# Shaping a nanobody against a YolD-like protein

The target is a YolD-like protein from Oceanobacillus: MSLYVQQEIGFQLMMAHKDNLLIKIEYHKDNNFYMEQGYIDSINYEDRYIKIVNKFGRVDFTKINLENIVKVFLL

The starting nanobody, numbered sequentially along its chain: QVQLQESGGGLVQAGGSLRLSCAASGTTFKPYYMGWYRQAPGKERELVAGISKSGTIFYADSVKSRFTISRDNAKNTVYLQMNSLKPEDTAVYYCAAYFRSPGSPTYWGQGTQVTVSS

Backbone model:
């Protein structure tokens, strides 16, 4: 994945988190591709992952490592 | 057909300033975000600065504090004020606009050359 695409994904995630946007994320894990839709609960910049929830205030989340994200859709 | 029109590039001495402009036309939709990318010869294209419709801003570390991005949503125009220019800022600068829709297309300008001489 090219440098500017990685930078753009980072910008999209920051924007979605700050603005509480609904997003859809395409990511890979264990050689499979997945789609997750929701809101960003948190971005851990040190450990390079995000937590996605389908509704604010929920405790169940999907953890996605930044390196595994292929594409972000701002819904 | 969405078209991006860039202006403001040129030759400038190190320490000088330039202001780039990019206007999106050919659509009634406002871009969800706009940004500036640059590519120097033999280098990968990199995101320099981006700004969303809501005003969320990104800067690459290499240009932080020297460059300022701003946006006029009424004109679908993005500006890049480049101060304290260095020879390493020499590149072709491309404007990009992202539209939220099925397929979520990104449109690119033709590029404008910025050359910073020492």
């Amino acid at each position: 994945m090219s440098l500017y695409v990685q930078q753009e994904i980072g910008f999209q995630l920051m924007m979605a988190h700050k603005d509480n946007l609904l997003i859809k994320i395409e990511y890979h894990k264990d050689n499979n591709f997945y789609m997750e839709q929701g809101y960003i609960d948190s971005i851990n910049y040190e450990d390079r992952y995000i937590k996605i929830v389908n509704k604010f205030g929920r405790v169940d989340f999907t953890k996605i490592n930044l390196e595994n994200i292929v594409k972000v859709f701002l819904l | 057909q969405v078209q991006l029109q860039e202006s403001g590039g040129g030759l400038v001495q190190a320490g000088g300033s330039l202001r780039l402009s990019c206007a999106a036309s050919g659509t009634t939709f406002k871009p969800y975000y706009m940004g500036w990318y640059r590519q120097a010869p033999g280098k990968e294209r990199e995101l320099v600065a981006g700004i969303s419709k809501s005003g969320t801003i990104f800067y690459a570390d290499s240009v932080k504090s020297r460059f300022t991005i701003s946006r006029d949503n009424a004109k679908n125009t993005v500006y890049l004020q480049m101060n304290s220019l260095k020879p390493e800022d020499t590149a072709v600068y491309y404007c990009a606009a992202y539209f939220r829709s099925p397929g979520s297309p990104t449109y690119w300008g033709q590029g404008t050359q910025v050359t910073v001489s020492s």

All structures and binding effects here come from computation, not measurement.

## The helical face and neighbouring strand

Is this binder improved by Y33→L with G103→S?

Prediction: It appears so, by a wide margin. In CDR1, Y33 hydrogen-bonds to target E8 and Q12. Leucine gives up those bonds, stays against target F11, Q12 and M15, and reaches L74. In CDR3, S103 only grazes the target, but S101 gains a backbone hydrogen bond with target L74. Leucine may suit this largely nonpolar patch, though the credit cannot be divided. This mutant becomes the incumbent, the design we build on.

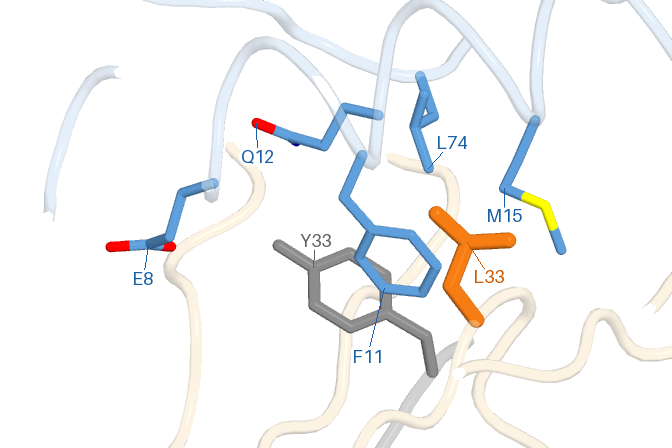
Y33→L, with the old side chain gray, the new one orange, and target E8, F11, Q12, M15 and L74 blue. In every panel, a dashed line is a polar contact in that particular model; the text counts only contacts that most of the models share.

Does Y98→E make a better binder, a worse one, or an equivalent?

Prediction: A far worse binder. Y98 in CDR3 hydrogen-bonds to target E8 and lies against F11 and Q12. The mutant has no reliable bound structure, plausibly because it loses the ring and brings a negative charge near target E8.

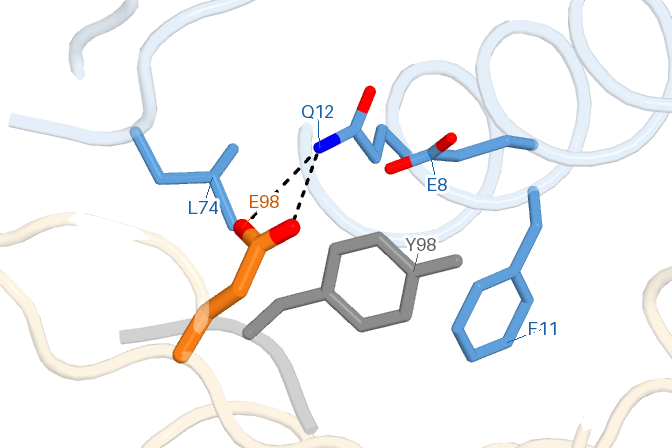
Y98→E beside target E8, F11, Q12 and L74.

Do S52→L and T56→G raise binding?

Prediction: They don't; they lower it sharply. Both original CDR2 residues hydrogen-bond to target D19, and T56 also rests on target M15 and K18. The mutant cannot be placed with confidence, perhaps because neither replacement offers the aspartate a hydroxyl.

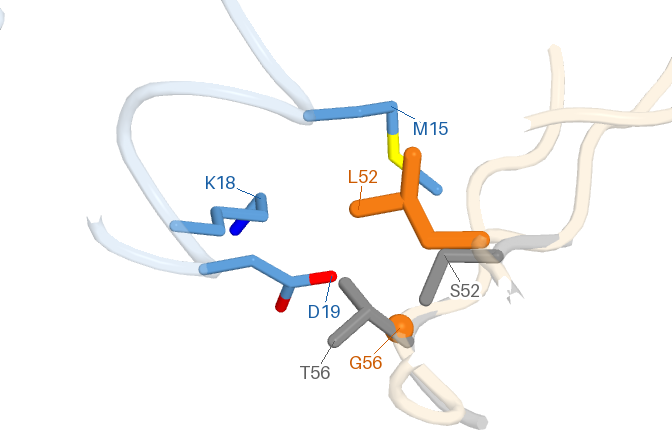
S52→L and T56→G laid onto the incumbent's pose, with target M15, K18 and D19.

Is the incumbent improved by G35→L with S103→D?

Prediction: It appears not; binding worsens greatly. L35 in CDR1 meets target F11, which glycine hardly reaches, while position 103 stays peripheral. Despite other new contacts, binder Y98 loses target F11 and binder S52 loses its bond to target D19. Added bulk may unsettle the fit, but either substitution could be responsible.

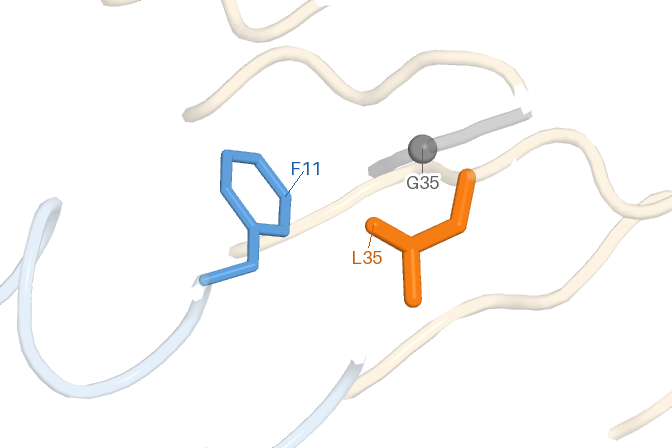
G35→L beside target F11.

How does P102→Q compare: better, worse, or equivalent?

Prediction: A worse binder. P102 in CDR3 skims target F73 and L75, and glutamine makes similarly faint contacts. Binder Y32 leaves target L21 for L75, and binder Y37 gains a hydrogen bond to target E8. These contacts do not explain the decline.

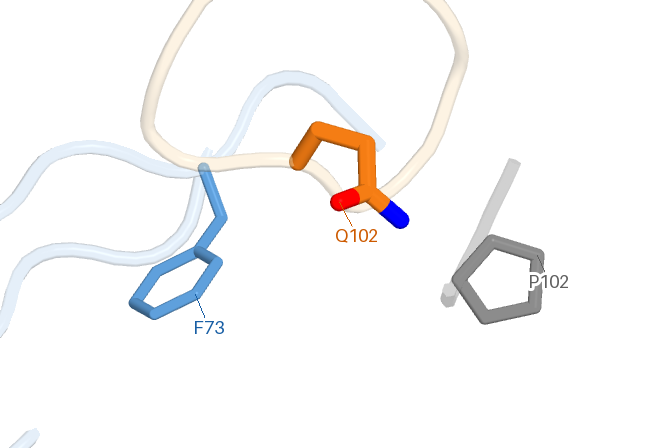
P102→Q near target F73, with the old binder laid onto the new pose.

Would you say I57→F with R100→W raises binding?

Prediction: It doesn't; binding falls steeply. I57 in CDR2 is marginal to the interface, whereas R100 in CDR3 lies along target L74 and L75 and hydrogen-bonds to the latter's backbone. No dependable complex emerges. Losing arginine's flexible reach could matter, as could accommodating two new aromatic side chains.

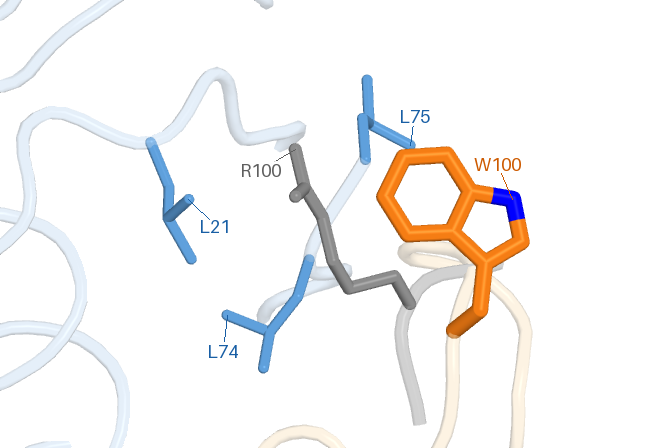
R100→W laid onto the incumbent's pose, with target L21, L74 and L75.

## The loops facing target D19 and F73

Is the binder improved by S52→W with F58→E?

Prediction: It appears not; binding is much weaker. In CDR2, S52 bonds to target D19 and F58 leans on target M14. The mutant's placement is uncertain. Tryptophan may crowd the aspartate, and glutamate is probably a poor partner for methionine.

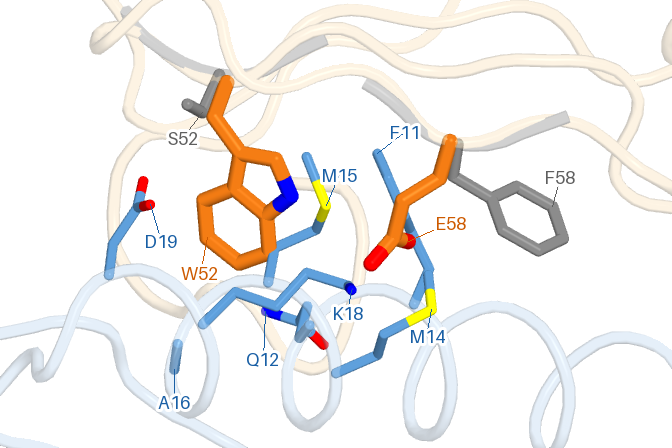
S52→W and F58→E laid onto the incumbent's pose, with target residues including F11, M14, M15 and D19.

What about S52→N with F58→M: better, worse, or equivalent?

Prediction: A far worse binder. Asparagine remains polar and methionine hydrophobic, yet no convincing binding mode appears. The contacts with target D19 and M14 may depend on shape as well as chemical class.

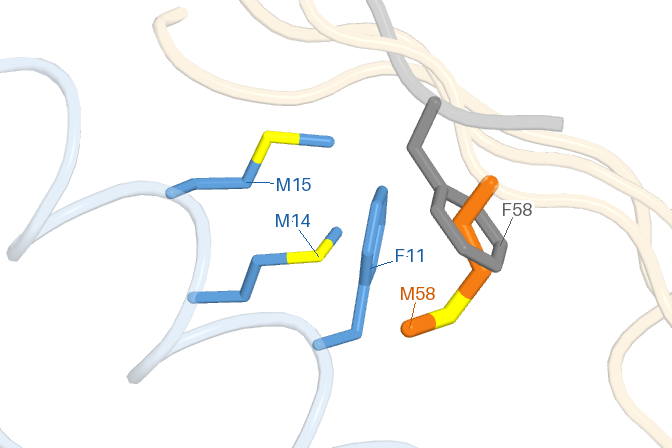
F58→M beside target F11, M14 and M15.

Does P102→Y raise binding?

Prediction: It doesn't; it lowers it greatly. Proline only brushes target F73 and L75, so there is little contact to lose, yet the mutant finds no reliable fit. Taken with the glutamine result, this suggests that the loop tolerates larger side chains poorly here.

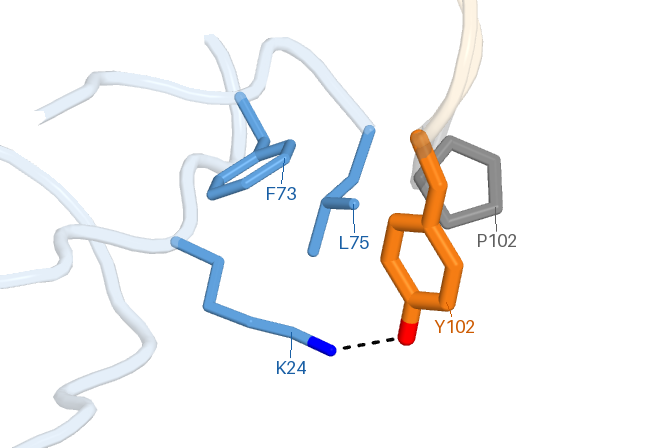
P102→Y beside target K24, F73 and L75.

Is the incumbent improved by L33→A with S54→L?

Prediction: It appears not; little changes. A33 keeps target F11 and M15 but loses Q12 and L74. In CDR2, L54 replaces a hydrogen bond to target D19 with simple packing. New contacts, including binder Y32 on target M15 and binder F58 on target F11, may compensate. The incumbent stays.

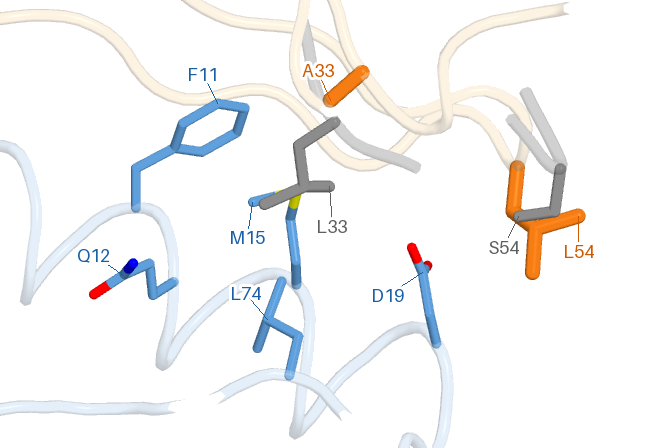
L33→A and S54→L with target F11, Q12, M15, D19 and L74.

Do Y32→K and T106→Y give a better, worse, or equivalent binder?

Prediction: A much worse one. Y32 in CDR1 hydrogen-bonds to target D19 and sits against L21, while T106 in CDR3 scarcely reaches target E8. The mutant's bound arrangement is unresolved. Lysine could pair with aspartate but may not replace the ring's packing, and bulk at binder position 106 could also interfere.

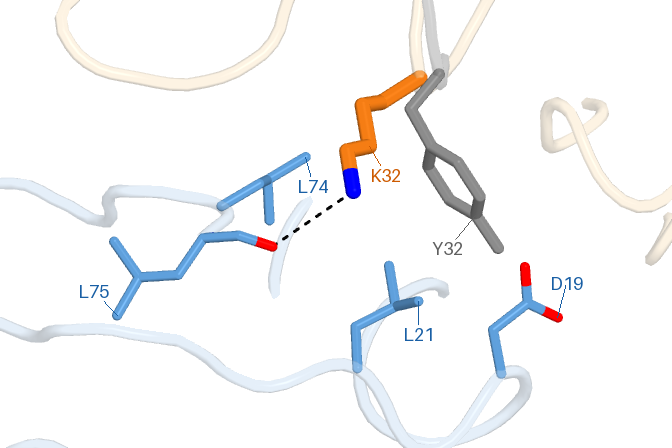
Y32→K beside target D19, L21, L74 and L75.

Do S54→A and P102→G raise binding?

Prediction: They do. A54 gives up the hydrogen bond to target D19, and G102 lightly touches target F73, L74 and L75. Binder F58 gains target V5, while binder R100 loses its packing against target L75. The contacts offer no clear cause, though glycine might let CDR3 settle more comfortably. Both substitutions enter the new incumbent.

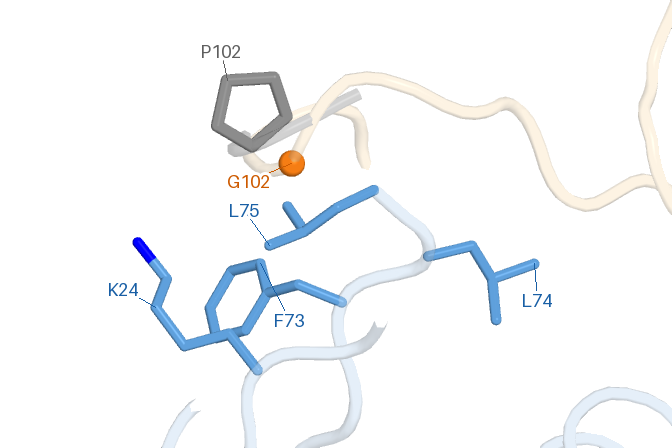
P102→G beside target K24, F73, L74 and L75.

## Around target M15 and D19

Is this incumbent improved by S52→N alone?

Prediction: It appears not; binding worsens drastically. Serine hydrogen-bonds to target D19, and asparagine leaves no trustworthy pose. With the substitution isolated, we can infer that being able to donate a hydrogen bond is not enough: the short hydroxyl's geometry probably matters.

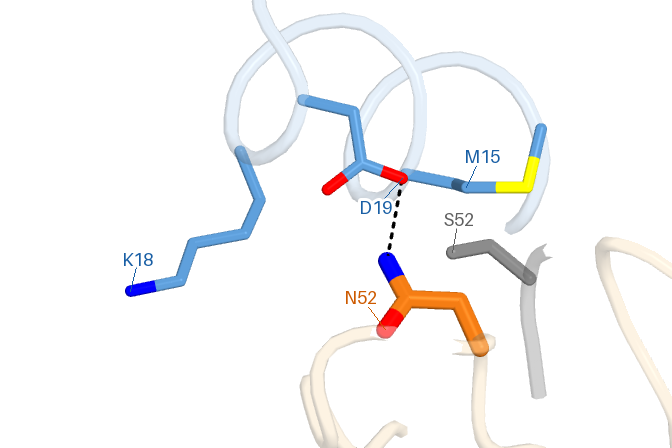
S52→N beside target M15, K18 and D19.

How would you rate I51→V with S52→G: better, worse, or equivalent?

Prediction: A far worse binder. Position 51 in CDR2 stays at the fringe. G52 loses serine's bond to target D19, and binder Y32 also lets go of that aspartate. Valine's share is unknown, but smallness alone seems insufficient at position 52.

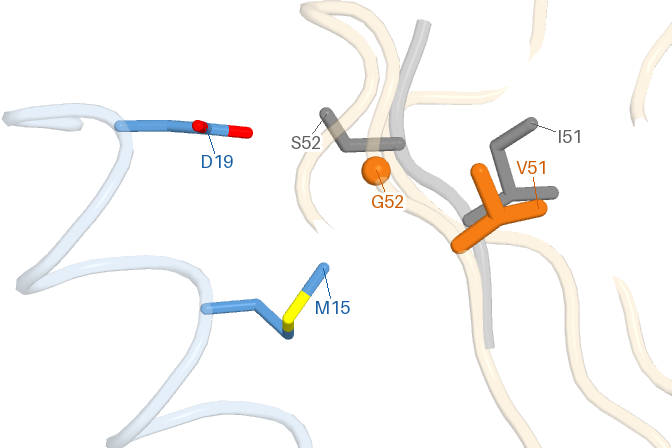
S52→G and I51→V with target M15 and D19.

Does L33→H raise binding?

Prediction: It does. Leucine contacts target F11, Q12, M15 and L74, whereas histidine keeps only M15. The nanobody shifts: its Y32 leaves target D19 and L21, while its framework Y37 settles against target Y4 and E8, hydrogen-bonding to the glutamate. The benefit may come from this repositioning more than from histidine's own contacts. This mutant becomes the incumbent.

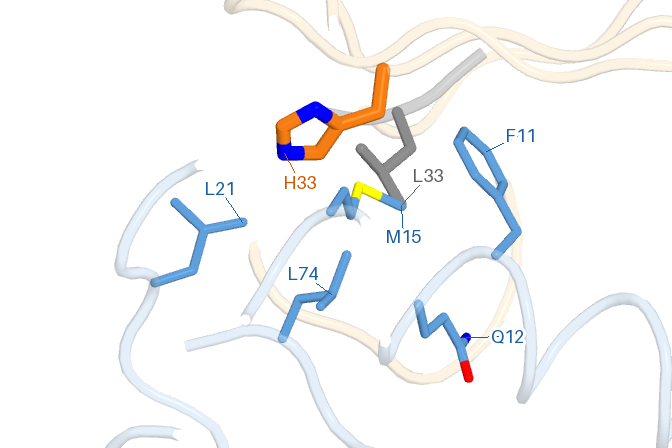
L33→H with target F11, Q12, M15, L21 and L74.

Is the binder improved by A54→F with T56→V?

Prediction: It appears not; binding drops severely. A54 now rests against target D19, and T56 hydrogen-bonds to it while touching target M14, M15 and K18. The mutant cannot be positioned reliably. Valine resembles threonine but lacks its hydroxyl, and phenylalanine adds bulk; either might be responsible. Neither is kept.

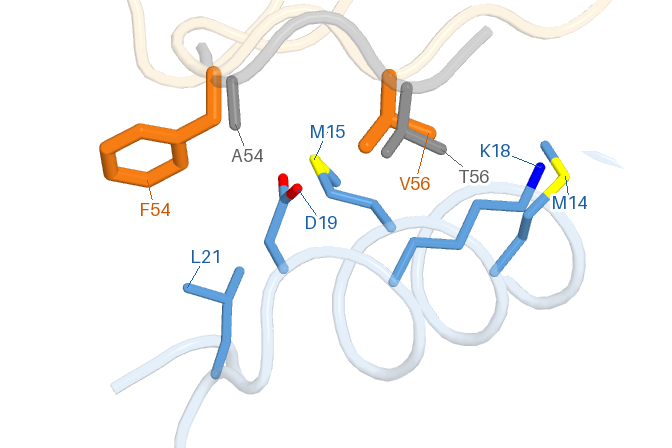
T56→V and A54→F with target M14, M15, K18, D19 and L21.

## The whole interface

The best design carries Y33→H, S54→A, P102→G and G103→S. Its interface is modelled with confidence, and it is predicted to bind far better than the starting nanobody.

Its sequence: QVQLQESGGGLVQAGGSLRLSCAASGTTFKPYHMGWYRQAPGKERELVAGISKAGTIFYADSVKSRFTISRDNAKNTVYLQMNSLKPEDTAVYYCAAYFRSGSSPTYWGQGTQVTVSS

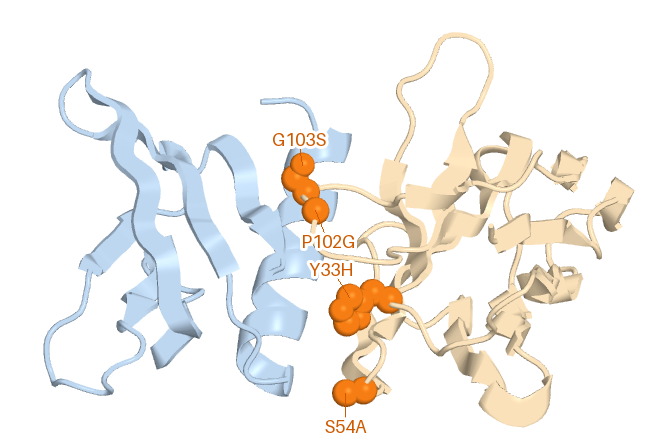
The final complex, with the target pale blue, the binder pale orange, and side chains that differ from the start as orange spheres.

What does this target want from a binder? At target D19, the predictions favor short hydroxyl side chains: serine at binder position 52 and, less certainly, threonine at 56. Position 54 can do without one. Histidine is preferred to leucine at binder position 33, beside target M15.

Along the helical face, the modelled interface rests on binder aromatics: F58 against target F11 and M14, Y98 bonding to target E8 and Q12, and Y37 against target Y4 and E8. Framework residues 44 to 47 add contacts near the target's N-terminus. At the target's strand, the favored CDR3 has small residues, with G102 bonding backbone to backbone with target L74 and S103 against target K71 and F73.

The predictions argue against replacing the binder's S52, putting glutamate at 98, or enlarging 102. They also suggest caution at binder Y32, G35, T56, F58 and R100, although each of those is changed only alongside another substitution.